Scientist: The site on this antibiotic biosynthesis monooxygenase family protein from Aquabacterium sp. mixes greasy side chains with charged ones. How does a nanobody cover the first kind without stranding the second?

The target is: MHITRINRFFAKPHLAEDLHEFLNSVLPTLRKAPGCQSAQLLRGKDDPHEFVLIEQWDSVAAHKSGAQIIPPDQFDVVLPMLAKPPTGSYYVAG

The starting nanobody, numbered sequentially along the chain, is: QVQLVESGGGSVQAGGSLRLSCAASGVTDRILEMGWFRQAPGKQREFVAAIFLRIDKTYYADSVKGRFTITRDNAKNTMYLQMDSLKPEDTAVYYCNALEKAGQWDTKDYWGQGTQVTVSS

Computed backbone of the complex, before any changes:
């Protein structure tokens, strides 16, 4: 049983590699969070400034608890790299 | 509640130098990035330089790389733009900008009043 979380991020024009490095750097911590089954980072094939983080969680509650484990200062590092606010949604198997 | 005040603009001959200052005041503890933009007459405002405060990293527009240097004095809450080898094309109003954290994923921009830089041949 799992819930899929998909997050989208868009980098500012000159910050795609910085955002790539940041998102890769948080994957180990995210994968260790209670209830996280997997996490995969994808990069846009046609737009290298777009990044997608696909996660599998035991539940919506587990994902919400996992997000609170990430220290607030890590969000402060990524915010200036973004061209627009990130988005995220939950999905079930179709 | 961030106020930005620029200073240091003026007129200089091509090849000369100027140093711009931007003093930040008010509630400044949530500022994540500070930077400079410029606007020449009849043109859109364009990015010049920025400094990320949490990782202490700097970025420059291609047109100013190697000529301009952005620095910060943490004790004074002041950012500087050292502009060397100035060209007539650098003539513009220069605006200080600060990006404040407004929520977990939200930000707010603050702008100064602008300072005129004029570079003559």
């Amino acid at each position: 049983m799992h819930i899929t979380r998909i997050n989208r991020f868009f980098a500012k024009p000159h910050l795609a590699e910085d955002l790539h490095e940041f998102l890769n750097s948080v994957l180990p911590t995210l994968r260790k969070a209670p209830g996280c089954q997997s996490a995969q980072l994808l990069r846009g094939k046609d737009d290298p400034h777009e990044f997608v983080l696909i996660e599998q969680w035991d539940s919506v509650a587990a994902h919400k608890s996992g997000a609170q484990i990430i220290p607030p200062d890590q969000f402060d590092v990524v915010l200036p790299m973004l061209a627009k606010p990130p988005t995220g949604s939950y999905y079930v198997a179709g | 509640q961030v106020q930005l005040v620029e200073s240091g603009g003026g007129s200089v001959q091509a090849g000369g130098s100027l140093r711009l200052s931007c003093a930040a005041s008010g509630v400044t503890d949530r500022i994540l990035e500070m930077g400079w933009f410029r606007q020449a007459p009849g043109k859109q405002r364009e990015f010049v330089a920025a400094i990320f405060l949490r990782i202490d990293k700097t970025y420059y527009a291609d047109s100013v790389k190697g000529r301009f240097t952005i620095t910060r004095d943490n004790a004074k809450n002041t950012m500087y733009l050292q502009m060397d080898s100035l060209k007539p094309e650098d003539t513009a109003v220069y605006y200080c900008n600060a990006l404040e954290k407004a929520g977990q994923w939200d930000t707010k921009d603050y702008w100064g009043q602008g300072t005129q830089v004029t570079v003559s041949s």

Colleague: We can explore that mutation by mutation, comparing each candidate with the incumbent, the best design so far. All structures and outcomes here are model predictions, untested by experiment.

Scientist: Does K57R, in CDR2, improve complementarity with the target?

Colleague: No, predicted binding is about unchanged. The charge stays positive, and neither version settles into a reliable pose.

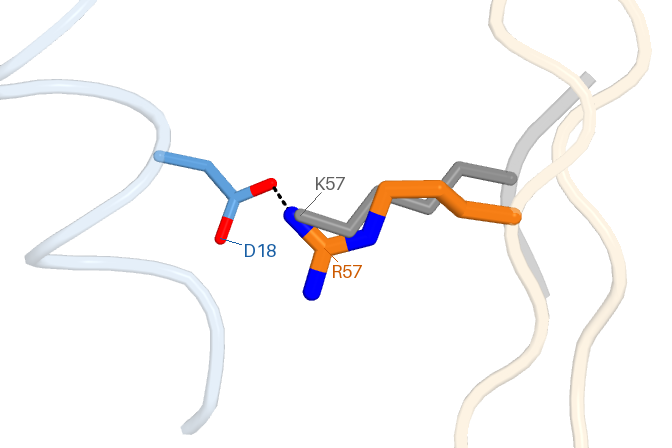
K57R near target Asp18, with the old side chain gray, the new one orange and target residues blue. Here and below, any dashes link polar atoms that lie close in one sampled model; the text follows the consensus of the predictions, so the two can differ.

Scientist: Predict the effect of W105H with D106F, in CDR3, on complex formation.

Colleague: It should be essentially unaffected. One ring shrinks and an acid turns aromatic, but the placement remains too uncertain to assign contacts.

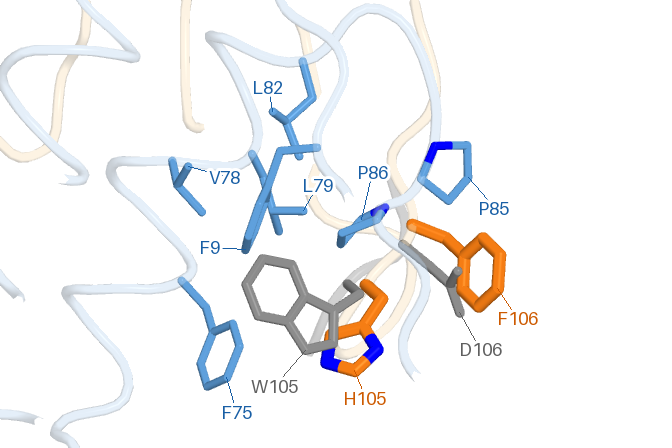
W105H and D106F near target Phe75, Leu79 and Pro86.

Scientist: Can you tell me whether L32E in CDR1, with F52N in CDR2, helps or hurts?

Colleague: The pair worsens predicted binding. Both replace hydrophobic side chains with polar ones, though without a dependable pose, contacts cannot explain the loss.

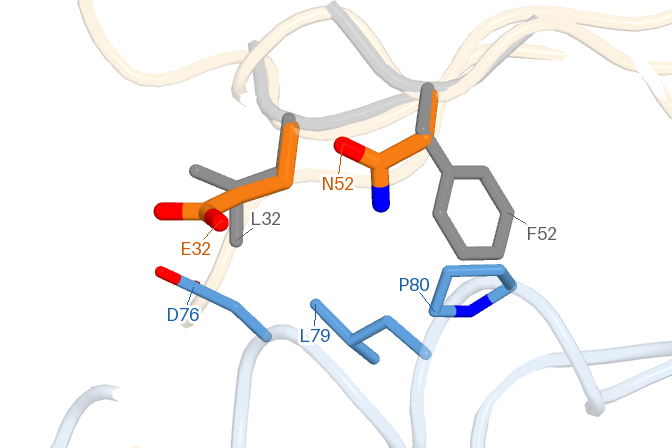
L32E and F52N near target Asp76, Leu79 and Pro80, with the old binder laid onto the new pose.

Scientist: Does F52R alone improve the fit?

Colleague: No, modelled binding stays about level. Trading the ring for a positive charge leaves the docking unresolved, so the starting design remains the incumbent.

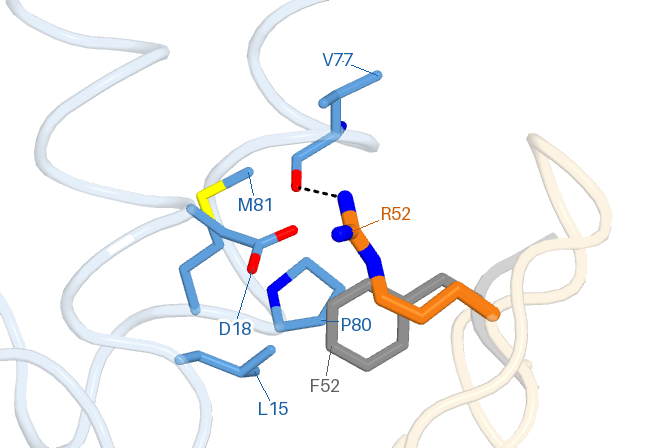
F52R near target Leu15, Pro80 and Met81.

Scientist: What do you expect from D29S in CDR1 with Y59R in CDR2?

Colleague: Complex formation is predicted to be favoured, and this becomes the incumbent. A pose now emerges, with binder Arg59 lying against target Asp18 in a salt bridge. Ser29 makes no consistent contact. Removing an acid and adding a base may suit an acid-bearing site, but neither mutation can claim the credit alone.

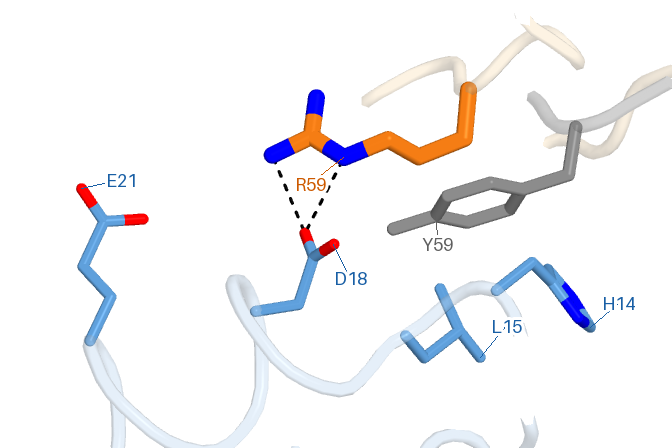
Y59R near target Leu15 and Asp18.

Scientist: Is R54N, in CDR2, better or worse for binding?

Colleague: Worse, by prediction. Binder Arg54 rests against target Asp76 and pairs with its charge. The shorter, neutral asparagine only grazes it, so the lost salt bridge is the likely cost.

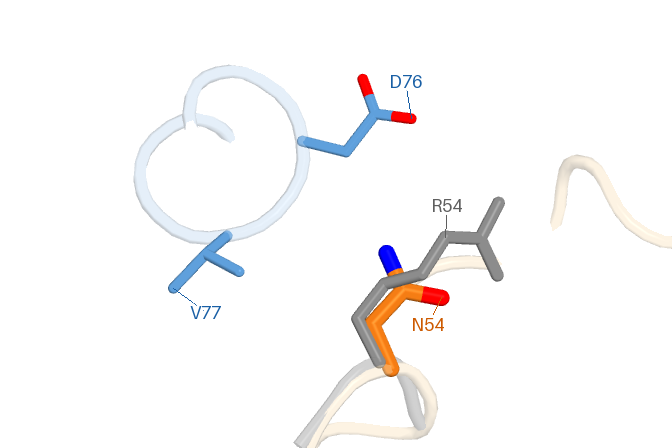
R54N near target Asp76 and Val77.

Scientist: Does L99D, in CDR3, improve complementarity?

Colleague: No, predicted binding worsens sharply. Binder Leu99 sits on target Pro80, and with aspartate there is no credible pose. A proline ring offers nothing to repay a carboxylate for giving up water.

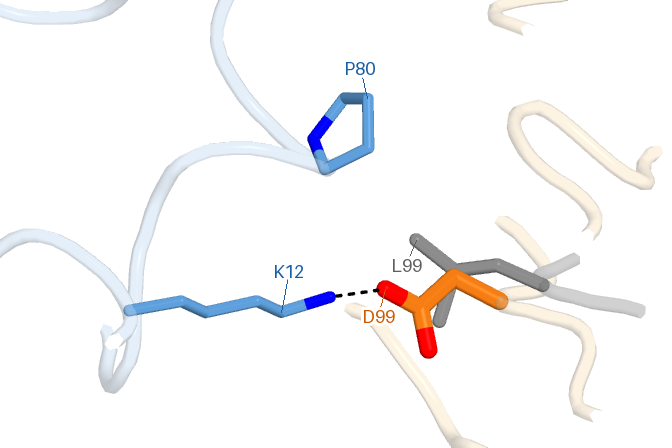
L99D near target Lys12 and Pro80.

Scientist: Predict the outcome of W105F.

Colleague: The complex is expected to be disfavoured. Binder Trp105 spans target Phe75, Val78, Leu79, Leu82 and Pro86. With phenylalanine the pose becomes uncertain, perhaps because the smaller ring cannot cover so broad a hydrophobic patch.

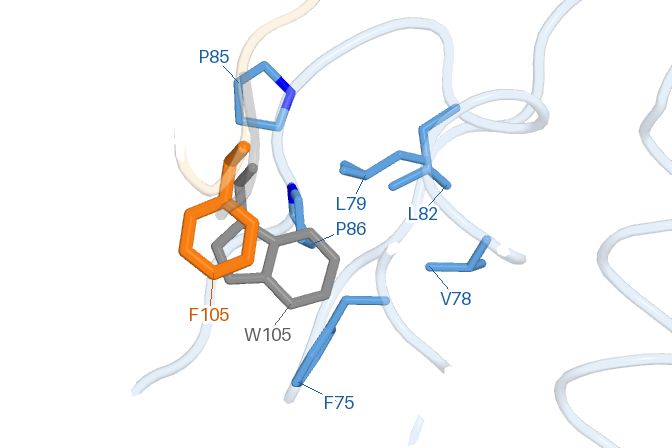
W105F near target Phe75, Val78, Leu79, Leu82 and Pro86.

Scientist: Does K101M, in CDR3, help or hurt?

Colleague: It hurts predicted binding badly. Binder Lys101 lies along target Leu79 and forms a salt bridge with target Asp76. Methionine offers a similar flexible chain, yet no clear pose survives, which suggests that the charge matters.

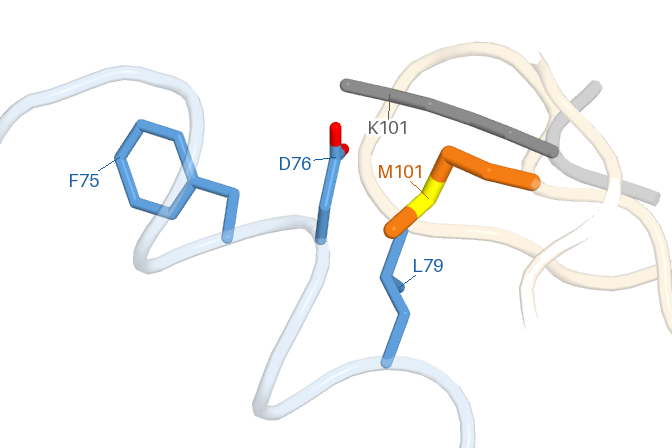
K101M near target Asp76 and Leu79, with the variant laid onto the earlier pose.

Scientist: Do L32Y and E33Q together improve the CDR1 fit?

Colleague: No, computed binding is far worse, and the docking loses definition. In the incumbent, binder Leu32 nestles against target Asp76, Leu79 and Pro80, and binder Glu33 also touches that proline. Tyrosine could be too bulky, or the lost charge could matter; the pair cannot tell us which.

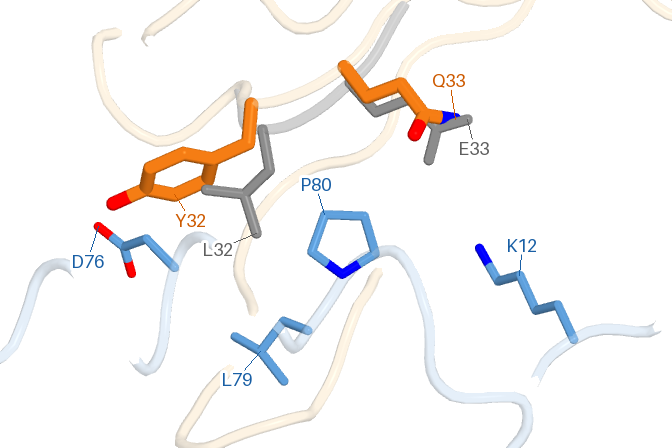
L32Y and E33Q near target Lys12, Asp76, Leu79 and Pro80, with the variant laid onto the earlier pose.

Scientist: What does L32V alone do to complex formation?

Colleague: It is predicted to disfavour it, again leaving no trustworthy pose. Valine is hydrophobic but shorter, and may fall short of target Leu79 and Pro80. Leucine's shape seems to count as well as its greasiness.

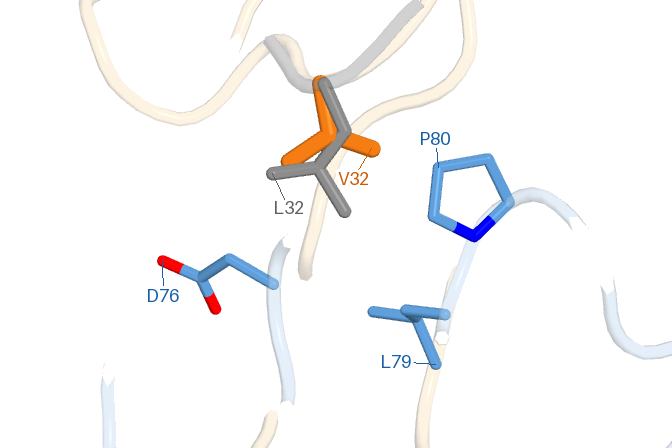
L32V near target Asp76, Leu79 and Pro80.

Scientist: Can you tell me which way F52L moves binding?

Colleague: It improves it in the model, so Leu52 is carried forward. Binder Phe52 touches target Leu15; leucine keeps that contact and adds target Pro80. A branched side chain plausibly fits between them better than a flat ring.

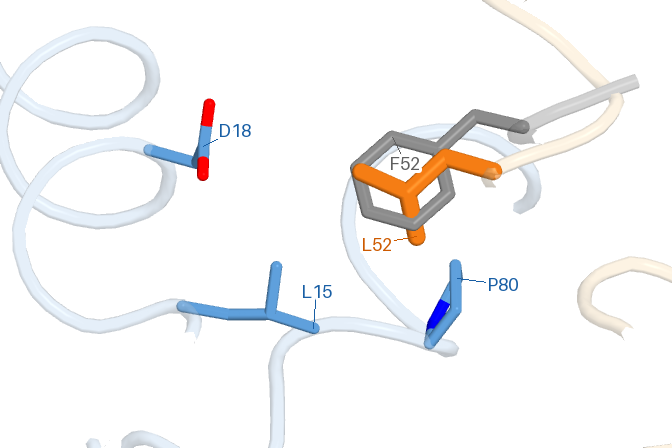
F52L near target Leu15 and Pro80.

Scientist: Does reverting with R59Y, together with Q104F in CDR3, improve complementarity?

Colleague: Yes, predicted binding improves, giving a new incumbent. Binder Tyr59 keeps arginine's contact with target Leu15 but gives up the salt bridge to target Asp18, which binder Lys57 takes over. Binder Phe104 meets target Phe75, as glutamine does, but now ring against ring, and binder Leu52 also reaches target Met81. Either mutation, or both, could be responsible.

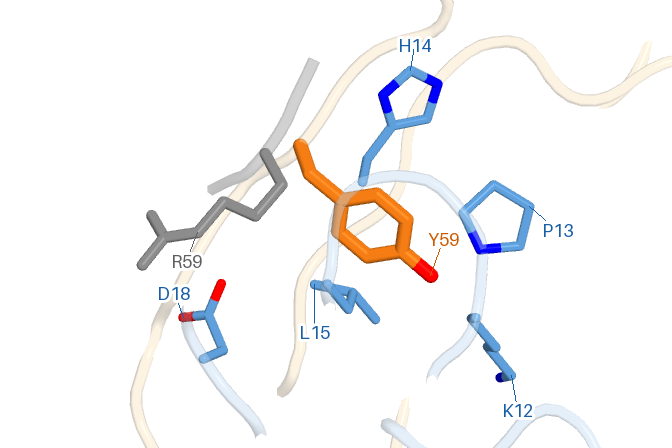
R59Y near target Leu15 and Asp18.

Scientist: Predict the outcome of E33D with L99F.

Colleague: The complex should be strongly disfavoured, and no stable placement remains. In the incumbent, binder Glu33 forms a salt bridge with target Lys12, and binder Leu99 covers target Pro80. A shorter acid may not reach and a larger ring may crowd, though the effects are inseparable here.

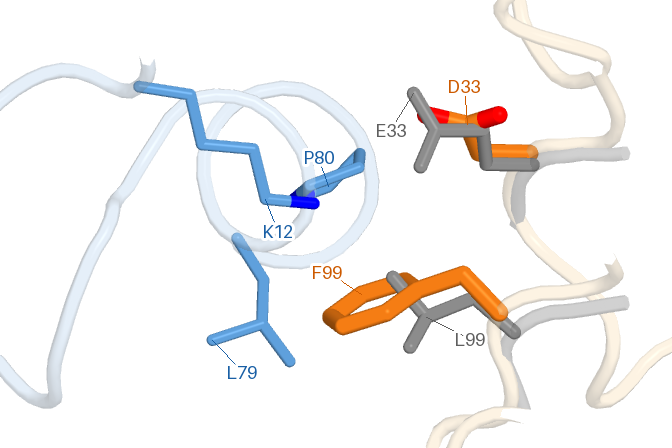
L99F and E33D near target Lys12 and Pro80.

Scientist: Is Y59R with F104H a gain or a loss?

Colleague: A predicted loss. Binder Arg59 regains target Asp18 but leaves target Leu15, while binder Lys57 loses that aspartate and binder Leu52 loses target Met81. The more polar His104 still touches target Phe75. New contacts, including a hydrogen bond from binder Glu33 to target His14, apparently fail to compensate.

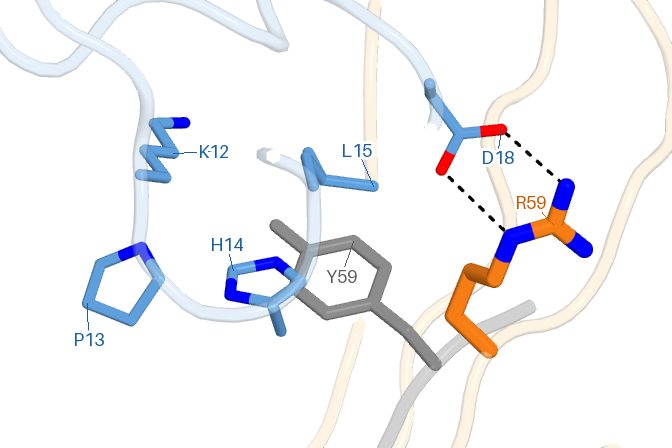
Y59R near target Leu15 and Asp18.

Scientist: Does R54E improve the fit?

Colleague: No, modelled binding is much worse. Glutamate still lies against target Asp76 and Val77, but like charges now meet where arginine makes a salt bridge. Binder Lys101 and Trp105 also lose some packing. Repulsion probably outweighs the gains elsewhere, such as binder Tyr59 hydrogen bonding to target Asp18.

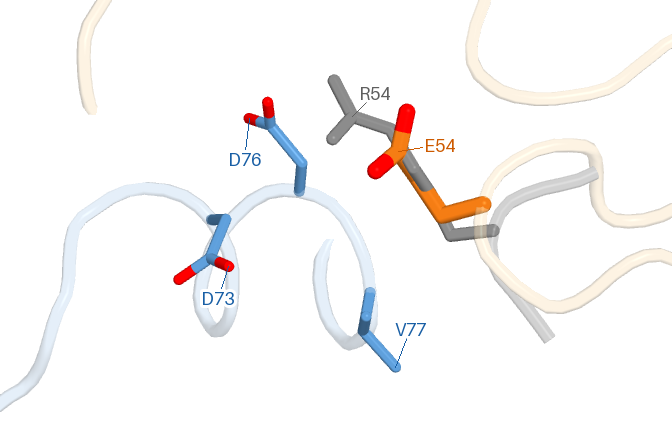
R54E near target Asp73, Asp76 and Val77.

Scientist: What do you expect of R54Q with F104W?

Colleague: Complex formation is predicted to be disfavoured. Binder Gln54 keeps the packing on target Asp76 and Val77 without the salt bridge. Binder Trp104 merely brushes target Phe75 and Leu79, despite being larger than phenylalanine, and binder Lys101 slips off that leucine. Both mutations may contribute.

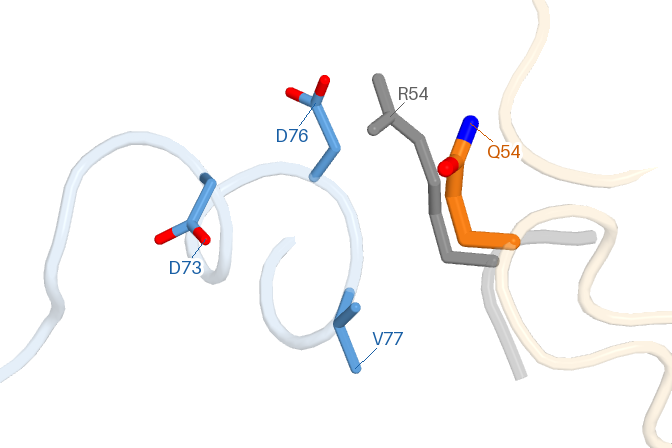
R54Q near target Asp76 and Val77.

Scientist: Does R54Y with W105F help or hurt?

Colleague: It hurts predicted binding greatly. Binder Tyr54 replaces the salt bridge to target Asp76 with a hydrogen bond. Binder Phe105 keeps target Phe75 and Pro86 but loses Val78, Leu79 and Leu82. That fits the earlier single mutations at both positions, although the blame cannot be divided.

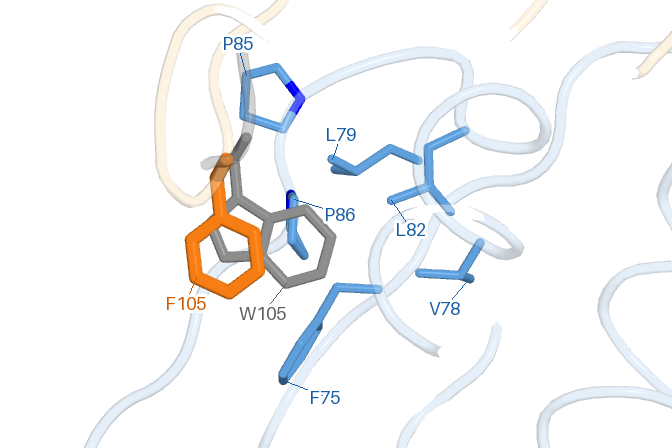
W105F near target Phe75, Val78, Leu79, Leu82 and Pro86.

Scientist: Does L52R improve complementarity?

Colleague: No, predicted binding drops steeply and the pose becomes unreliable. Binder Leu52 sits among target Leu15, Pro80 and Met81, presumably poor surroundings for a charge. Arginine looks neutral here in the starting design, but that design has no settled interface to disrupt.

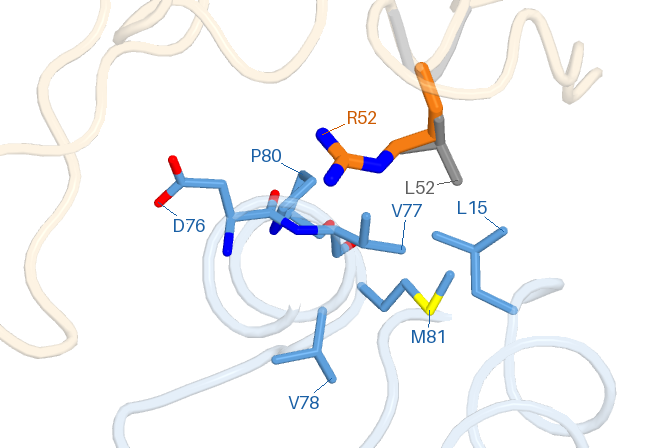
L52R near target Leu15, Pro80 and Met81, with the variant laid onto the earlier pose.

Scientist: Which design comes out best overall?

Colleague: The incumbent carrying D29S, F52L and Q104F, with Tyr59 restored. It is predicted to bind far better than the start, though confidence in its interface is only moderate.

Its sequence is: QVQLVESGGGSVQAGGSLRLSCAASGVTSRILEMGWFRQAPGKQREFVAAILLRIDKTYYADSVKGRFTITRDNAKNTMYLQMDSLKPEDTAVYYCNALEKAGFWDTKDYWGQGTQVTVSS

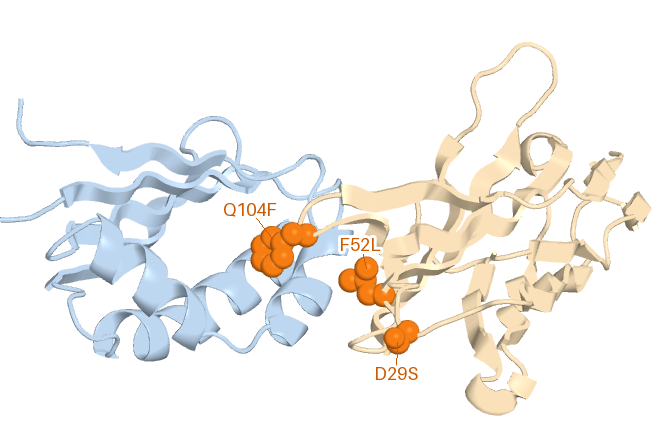
The final complex, with the target pale blue, the binder pale orange and side chains that differ from the start as orange spheres.

Scientist: So what does this target want from a binder?

Colleague: The predictions favor well-fitted hydrophobic side chains over the target's helical stretch from Phe75 to Met81 and its neighbouring loops. On the binder, that means leucines at 32, 52 and 99 around target Pro80, and a broad tryptophan at 105. Binder Phe104 on target Phe75 and binder Tyr59 on target Leu15 also look suitable, though neither is tried in isolation.

Around that core they favor matching charges, with binder Arg54 and Lys101 at target Asp76. More tentatively, binder Lys57 serves target Asp18, and binder Glu33 serves target Lys12. They argue against putting charges at 52 or 99, shrinking 32 or 105, and neutralising either partner of target Asp76, let alone facing it with another acid.